Engineer: The target is an AsnC family protein from Bacillota: MAKRPTMKQLQMNDQQQSKQLAKLTQELNDLKAKSTHTDERLKNLERREIITLLQEKNIPGSSKYRYTYEEIAEIVGTSPSTVARIAKEEGISRRTYKVL

The starting binder is a nanobody: DVQLVESGGGLVQAGGSLRVSCAASGRTRHLYAMGWFRQAPGKEREFVAAISWILGITYYADSVKGRFTISRDSAKNTVYLQMNSLKPEDTAVYYCAAERKRRRFGFANEDAYDYWGQGTQVTVSS

This is the structural model for those sequences.
Amino acid sequence: MAKRPTMKQLQMNDQQQSKQLAKLTQELNDLKAKSTHTDERLKNLERREIITLLQEKNIPGSSKYRYTYEEIAEIVGTSPSTVARIAKEEGISRRTYKVL
Amino acid sequence: DVQLVESGGGLVQAGGSLRVSCAASGRTRHLYAMGWFRQAPGKEREFVAAISWILGITYYADSVKGRFTISRDSAKNTVYLQMNSLKPEDTAVYYCAAERKRRRFGFANEDAYDYWGQGTQVTVSS
């Protein structure tokens, strides 16, 4: 016949499982936090890339920009509207309205 | 299309140094990253180093950190790999790779790269 565990053995096994569950829960939370930080880092790098490309000229000293918004979006893997939004937020938008 | 031409491979004694170069030509307007991979006989090709083109951020395999330095000359669309303190384990064919548009892979992943050179042999004798 199978041995019956004592009340102390059941309490000790439960405490051990509770400690292991708490450890696994902490490890899962740590992984979720790391994933969130990685996403923020990638968005920050993308923004820096967009800003850099927005300011690049055809030739050093030229007034003509090297890339269109659509080209920038294609290079960094985003939308032209995201490039335009970042340009506006950074004060380097190329969309200057002129009254004719 | 982007064409990649490696140069500077050769034979060198252990503890020595060697610099390999890779020149990109053709449609380099959308160049996003360049890097180096290597393949020893009977082994899978492995990541060595990469450099992002826009920000110039460098990445290295753990096995080469502190010994190898990747750099670029963006005006020439050329990447360099300075290899110091060479070991016999560094013996391989070194391949240049380029990513023209971001493919949402890490720079150590071969799948990130659209274009590949034919490779240059580096042999480190003991």

Where do they meet?

Analyst: At a largely helical site where the target's Leu45, Leu53, Ile75 and Val76 lie among acidic Glu49, Glu71 and Glu74, beside a loop carrying Arg66 and Tyr67. Numbering is sequential along each chain. Every structure here is computed, and every verdict on binding is a prediction drawn from a modelled interface.

Engineer: Take H30S, I54T and L55M. Binder His30 touches target Ile75, Ile54 lies against Glu49, Thr52 and Leu53, and Leu55 against Arg48 and Glu49.

Analyst: The modelled interface deteriorates sharply, and no reliable pose emerges. Smaller, polar side chains at 30 and 54 may give up packing, but the three effects cannot be separated.

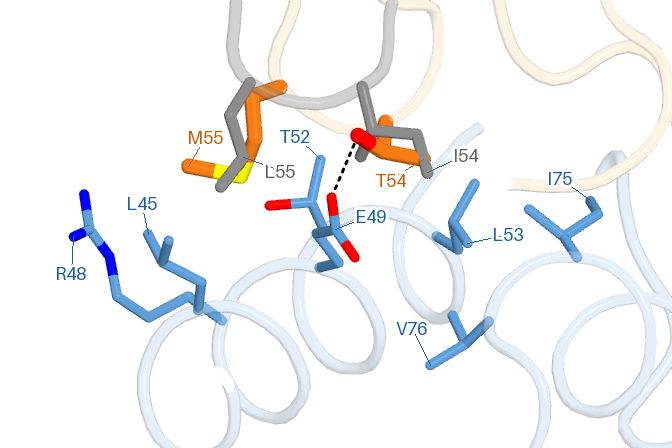
I54T and L55M, with old side chains gray, new ones orange, and target residues including Arg48, Glu49 and Leu53 blue. Each close-up shows one of several predicted models, with close polar atoms joined by dashes; the text follows the consensus of the predictions, so the two can differ.

Engineer: What about I54S with K101V? Binder Ile54 covers the patch around target Thr52, and Lys101 forms a salt bridge with target Glu74.

Analyst: A large predicted loss, without a trustworthy pose. Removing a hydrophobic contact and a charge pair together probably costs too much.

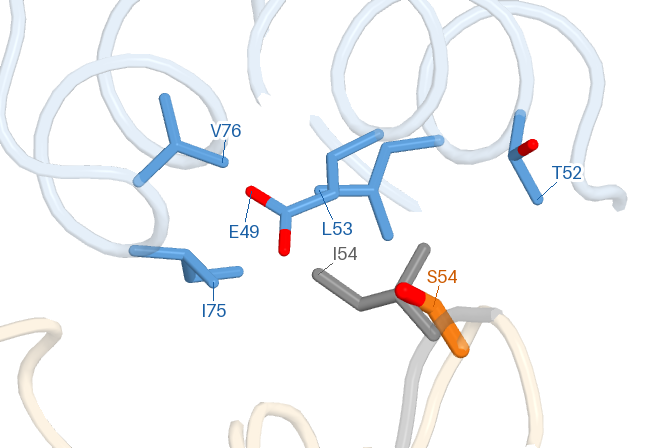
I54S overlaid on the parent's pose, near target Glu49, Thr52 and Leu53.

Engineer: And Y32F, L55F and R104K? Binder Tyr32 hydrogen-bonds to target Glu49, Leu55 meets Arg48 and Glu49, and Arg104 bonds to the Gly77 backbone.

Analyst: This variant also brings a large predicted loss. Its placement is uncertain, so contacts cannot identify the cause.

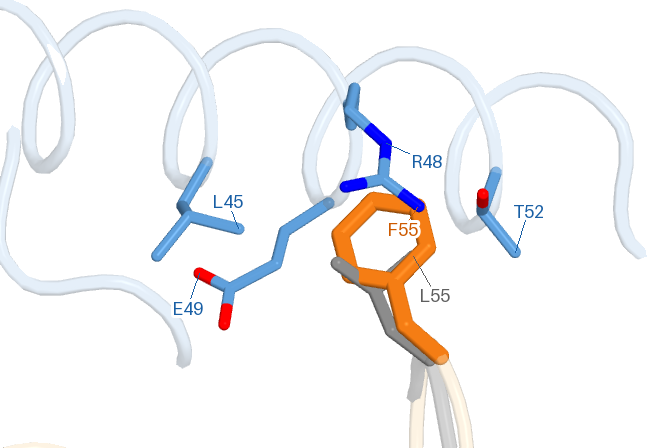
L55F overlaid on the parent's pose, near target Arg48 and Glu49.

Engineer: Consider R29K and H30F. Binder Arg29 bonds to the target's Arg66 backbone and Tyr67 and pairs with Glu71, while lying near Arg66's positive charge. His30 touches target Ile75.

Analyst: The modelled interface improves, and this becomes the parent. Lys29 keeps those bonds and rests against Arg66 without the close approach of like charges, while Phe30 spans target Glu71, Glu74 and Ile75. Less repulsion and broader packing may both contribute.

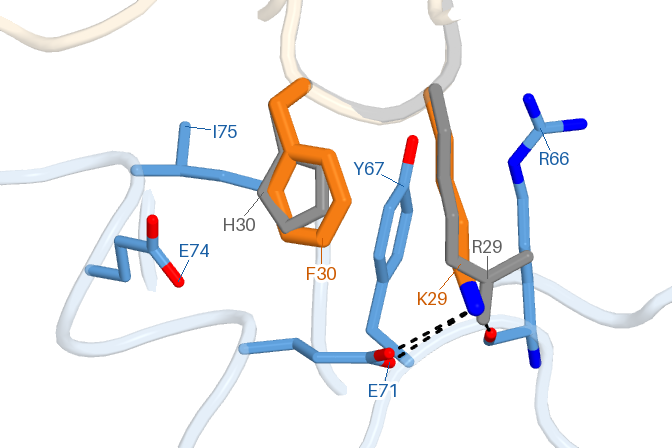
R29K and H30F beside target Arg66, Tyr67, Glu71, Glu74 and Ile75.

Engineer: What do S52M and A112D do? Neither original residue has a steady target contact.

Analyst: They give a predicted loss. Binder Met52 and Arg102 reach target Glu49, and Phe105 meets Leu42 and Leu45, while Asp112 finds no partner. However, binder Lys101 leaves target Glu74 and Arg102 leaves Val76, which may outweigh the additions.

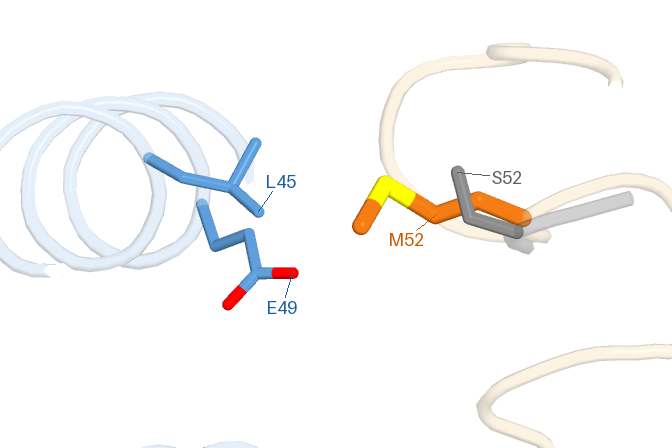
S52M beside target Leu45 and Glu49.

Engineer: How about F30T and R100Y? Binder Phe30 covers target Glu71, Glu74 and Ile75, while Arg100 only grazes Glu74.

Analyst: The modelled interface is essentially unchanged, so the parent stays. Thr30 retains only Ile75, and Tyr100 makes no lasting contact. The ring at 30 seems dispensable, at least in this pairing.

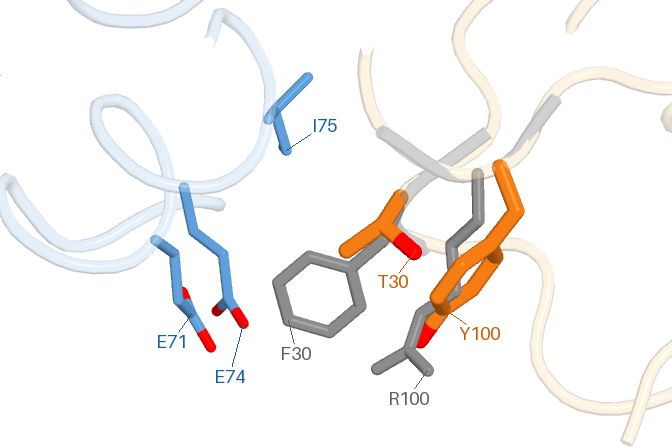
F30T and R100Y beside target Glu71, Glu74 and Ile75.

Engineer: Then K29Y and L31W? Binder Lys29 engages target Arg66, Tyr67 and Glu71, and Leu31 has no steady partner.

Analyst: The modelled interface deteriorates. Tyr29 merely leans on Tyr67, and Trp31 adds no contact. Losing the salt bridge and hydrogen bonds is the likely cost.

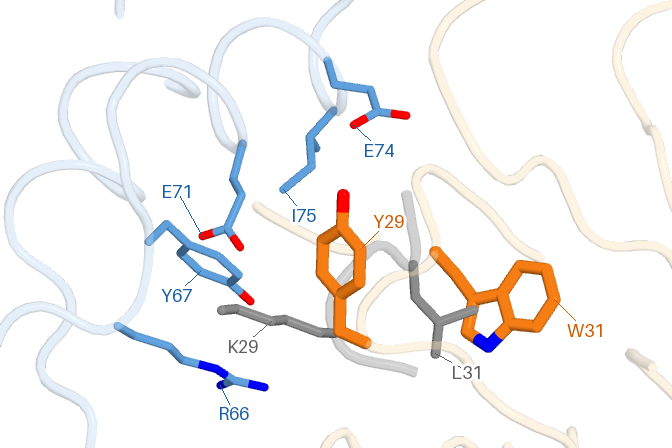
K29Y and L31W with target Arg66, Tyr67 and Glu71.

Engineer: Take S52M, W53L and K101R. Binder Ser52 and Trp53 lack steady contacts, and Lys101 pairs with target Glu74.

Analyst: A predicted gain makes this the parent. Met52 touches target Leu45, Arg101 trades the Glu74 bridge for packing against Ile75, and binder Leu53 stays unengaged. The binder's framework Lys76 also pairs with target Glu56. These additions may explain it, though S52M also appears in an earlier predicted loss and cannot take sole credit.

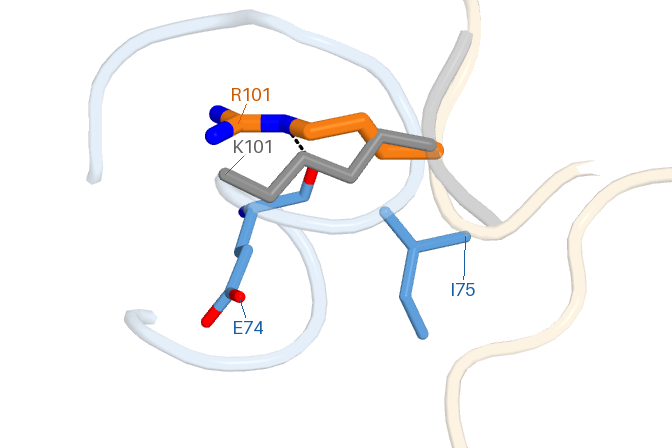
K101R beside target Glu74 and Ile75.

Engineer: What of F30H, M52S and R101Y? Binder Phe30 now touches target Glu71 and Ile75, Met52 touches Leu45, and Arg101 touches Ile75.

Analyst: The result is a predicted loss. His30 keeps both partners and Tyr101 hydrogen-bonds to target Glu74, but Ser52 loses Leu45. Binder Arg102 also gives up a salt bridge to target Glu46 and a bond to the Val76 backbone, so part of the cost may be indirect.

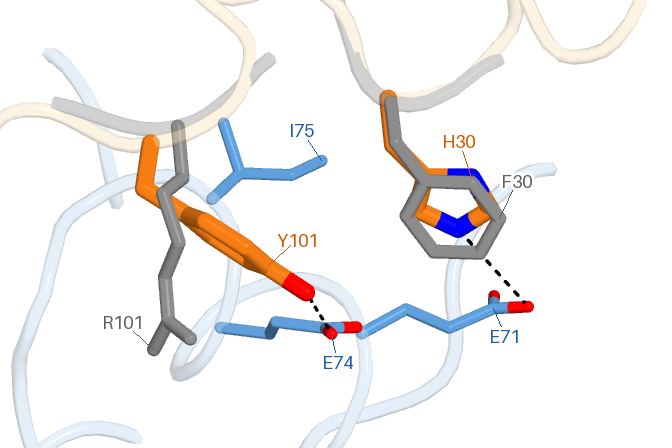
F30H and R101Y beside target Glu71, Glu74 and Ile75.

Engineer: And K29R, L55A and R102K? Binder Lys29 holds target Arg66, Tyr67 and Glu71, Leu55 meets Arg48 and Glu49, and Arg102 engages Glu46, Ile75 and Val76.

Analyst: The modelled interface deteriorates greatly. Arg29 keeps the bonds but brings like charges together again, Ala55 only brushes target Leu45 and Glu49, and Lys102 has no stable partner. Each could hurt, and charge alone seems insufficient at 102.

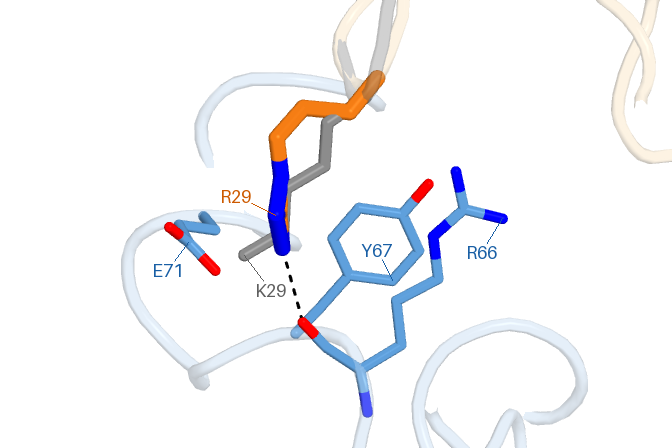
K29R beside target Arg66, Tyr67 and Glu71.

Engineer: Consider F30L and I54D. Binder Phe30 rests on target Glu71 and Ile75, and Ile54 on Glu49, Thr52 and Leu53.

Analyst: The predicted loss is large, with no dependable pose. Aspartate would put a negative charge on a partly hydrophobic patch beside Glu49, a plausible cause, although F30L may contribute.

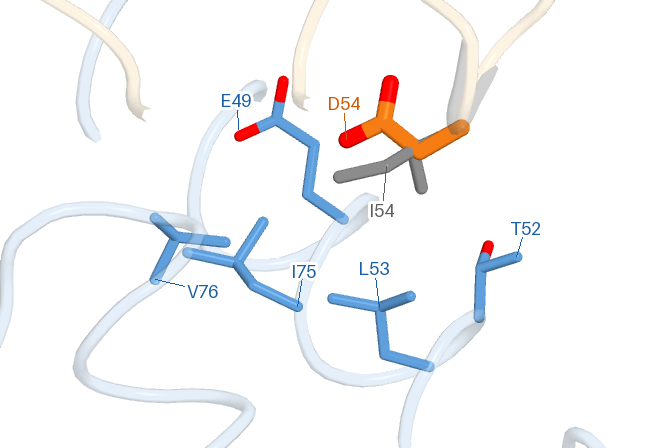
I54D overlaid on the parent's pose, near target Glu49, Thr52 and Leu53.

Engineer: What happens with Y32W and R102I? Binder Tyr32 bonds to target Glu49 and touches Ile75, while Arg102 links Glu46, Ile75 and Val76.

Analyst: A steep predicted loss. The pose shifts, Trp32 keeps only the hydrogen bond, Ile102 disengages, and binder Met52 leaves target Leu45. Isoleucine lacks arginine's reach and polar tip, which probably matters here.

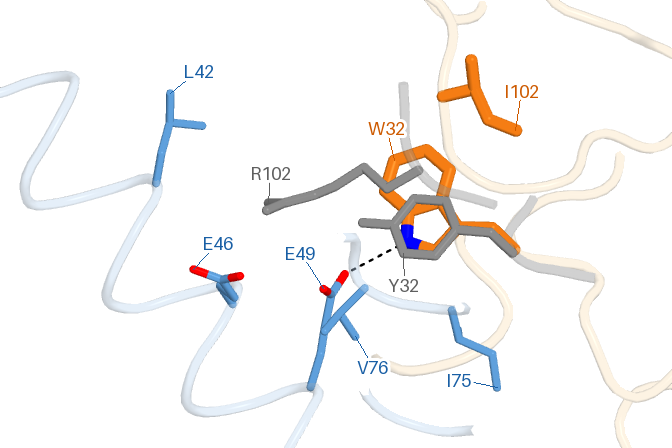
R102I and Y32W with target Glu46, Glu49, Ile75 and Val76.

Engineer: How about Y32L and L55I? Binder Tyr32 contacts target Glu49 and Ile75, and Leu55 contacts Arg48 and Glu49.

Analyst: The modelled interface deteriorates severely. Ile55 keeps both partners, but Leu32 retains only Ile75. Backbone bonds from binder Lys29 to target Tyr67 and from Arg102 to Ile75 disappear, as does Arg101's packing. Side-chain shape at 32 or 55 may help seat the loops.

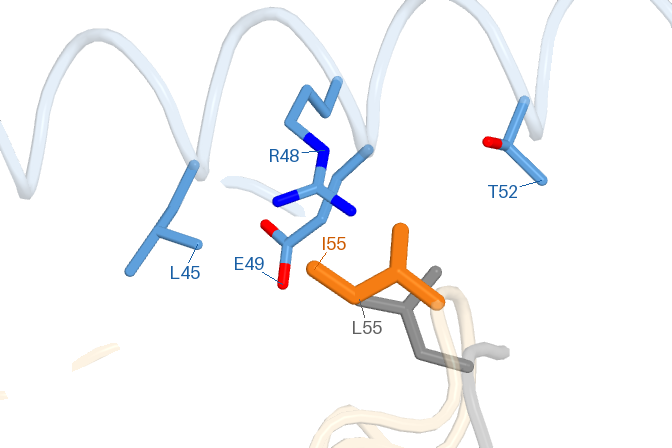
L55I beside target Arg48 and Glu49.

Engineer: Then K29I and Y32N? Binder Lys29 engages target Arg66, Tyr67 and Glu71, and Tyr32 spans Glu49 and Ile75.

Analyst: They bring a large predicted loss. In a shifted pose, Ile29 touches Ile75 and Asn32 hardly reaches Glu49. Binder Phe30, Arg101 and Arg102 lose contacts too, suggesting that the replaced residues help position the others.

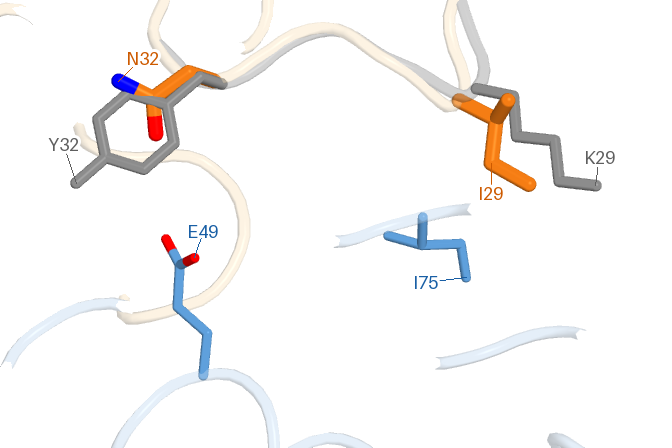
K29I and Y32N near target Glu49 and Ile75, with the parent overlaid on the new pose.

Engineer: Take Y32N, I54G and R102Y. Binder Tyr32 and Ile54 flank target Glu49, and Arg102 holds Glu46, Ile75 and Val76.

Analyst: The modelled interface deteriorates drastically, leaving no convincing placement. Changing three contact residues at once probably removes too much support.

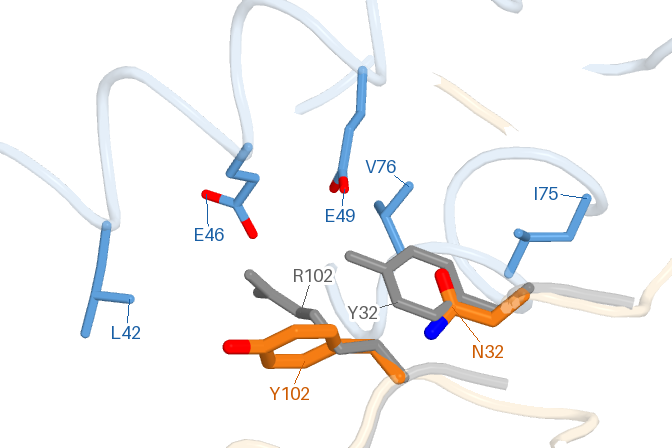
R102Y and Y32N overlaid on the parent's pose, near target Glu46, Glu49 and Val76.

Engineer: And Y32F with E99P? Binder Tyr32 bonds to target Glu49 and touches Ile75, while Glu99 has no steady contact.

Analyst: This is a predicted gain, and it becomes the parent. The pose shifts, Phe32 only skims Ile75, and Pro99 has no partner. Binder Met52, Arg100 and Arg101 lose target Leu45, Glu74 and Ile75, respectively, so these contacts do not explain the gain. Proline might stiffen the loop, or removing a negative charge might suit this acidic site.

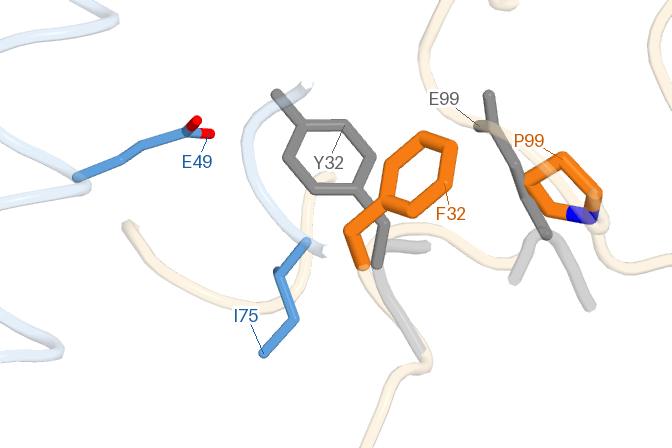
Y32F and E99P with target Glu49 and Ile75.

Engineer: What about K29Y, F32K and I57F? Binder Lys29 holds target Arg66, Tyr67 and Glu71, while Phe32 grazes Ile75 and Ile57 grazes Leu45.

Analyst: A large predicted loss, with no reliable pose. Losing lysine's bonds would fit the earlier K29Y variant, but the other substitutions may matter too.

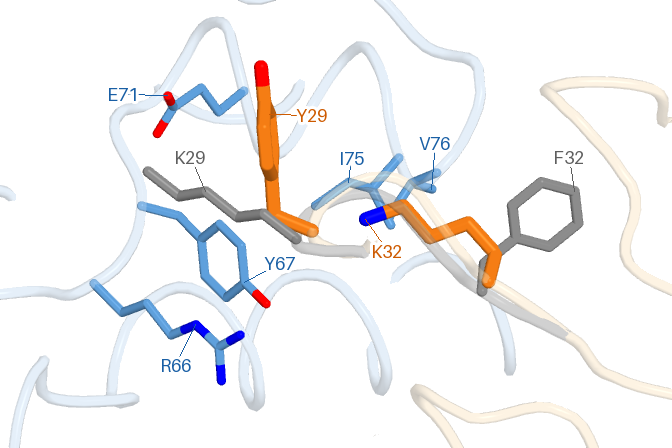
K29Y and F32K overlaid on the parent's pose, near target Arg66, Tyr67, Glu71 and Ile75.

Engineer: Which design comes out best?

Analyst: The one carrying R29K, H30F, Y32F, S52M, W53L, E99P and K101R, a large predicted gain over the start with a confidently modelled interface: DVQLVESGGGLVQAGGSLRVSCAASGRTKFLFAMGWFRQAPGKEREFVAAIMLILGITYYADSVKGRFTISRDSAKNTVYLQMNSLKPEDTAVYYCAAPRRRRRFGFANEDAYDYWGQGTQVTVSS

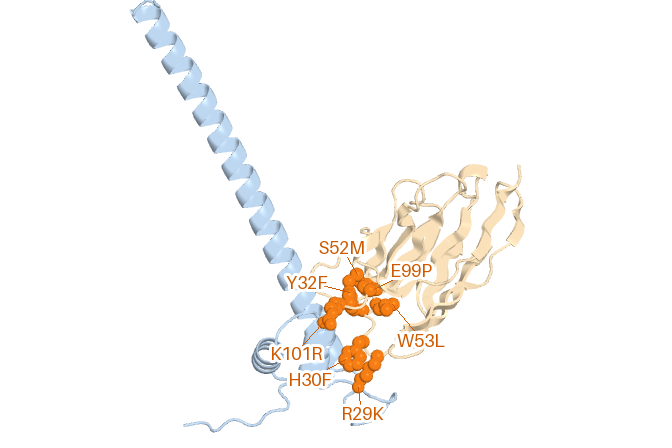
The final complex, with the target pale blue, the binder pale orange, and side chains that differ from the start as orange spheres.

Engineer: So what does this target want from a binder?

Analyst: The predictions favor hydrophobic packing surrounded by positive charges. Binder Ile54 covers target Glu49, Thr52 and Leu53, Leu55 lies against Arg48 and Glu49, and Phe30 spans Glu71, Glu74 and Ile75, though threonine seems tolerated at 30. Binder Arg27, Lys29, Lys76 and Arg102 pair with target Glu74, Glu71, Glu56 and Glu49, respectively. Lysine at 29 also fits the target's Arg66 and Tyr67, and arginine at 102 rests on its Val76 and Gly77. At binder position 32, phenylalanine or tyrosine is favored, and the hydroxyl appears optional.

The predictions disfavor small, polar or acidic residues at 54, uncharged ones at 29, and replacing Leu55 or Arg102. Every variant combines substitutions, so each of these preferences remains an inference.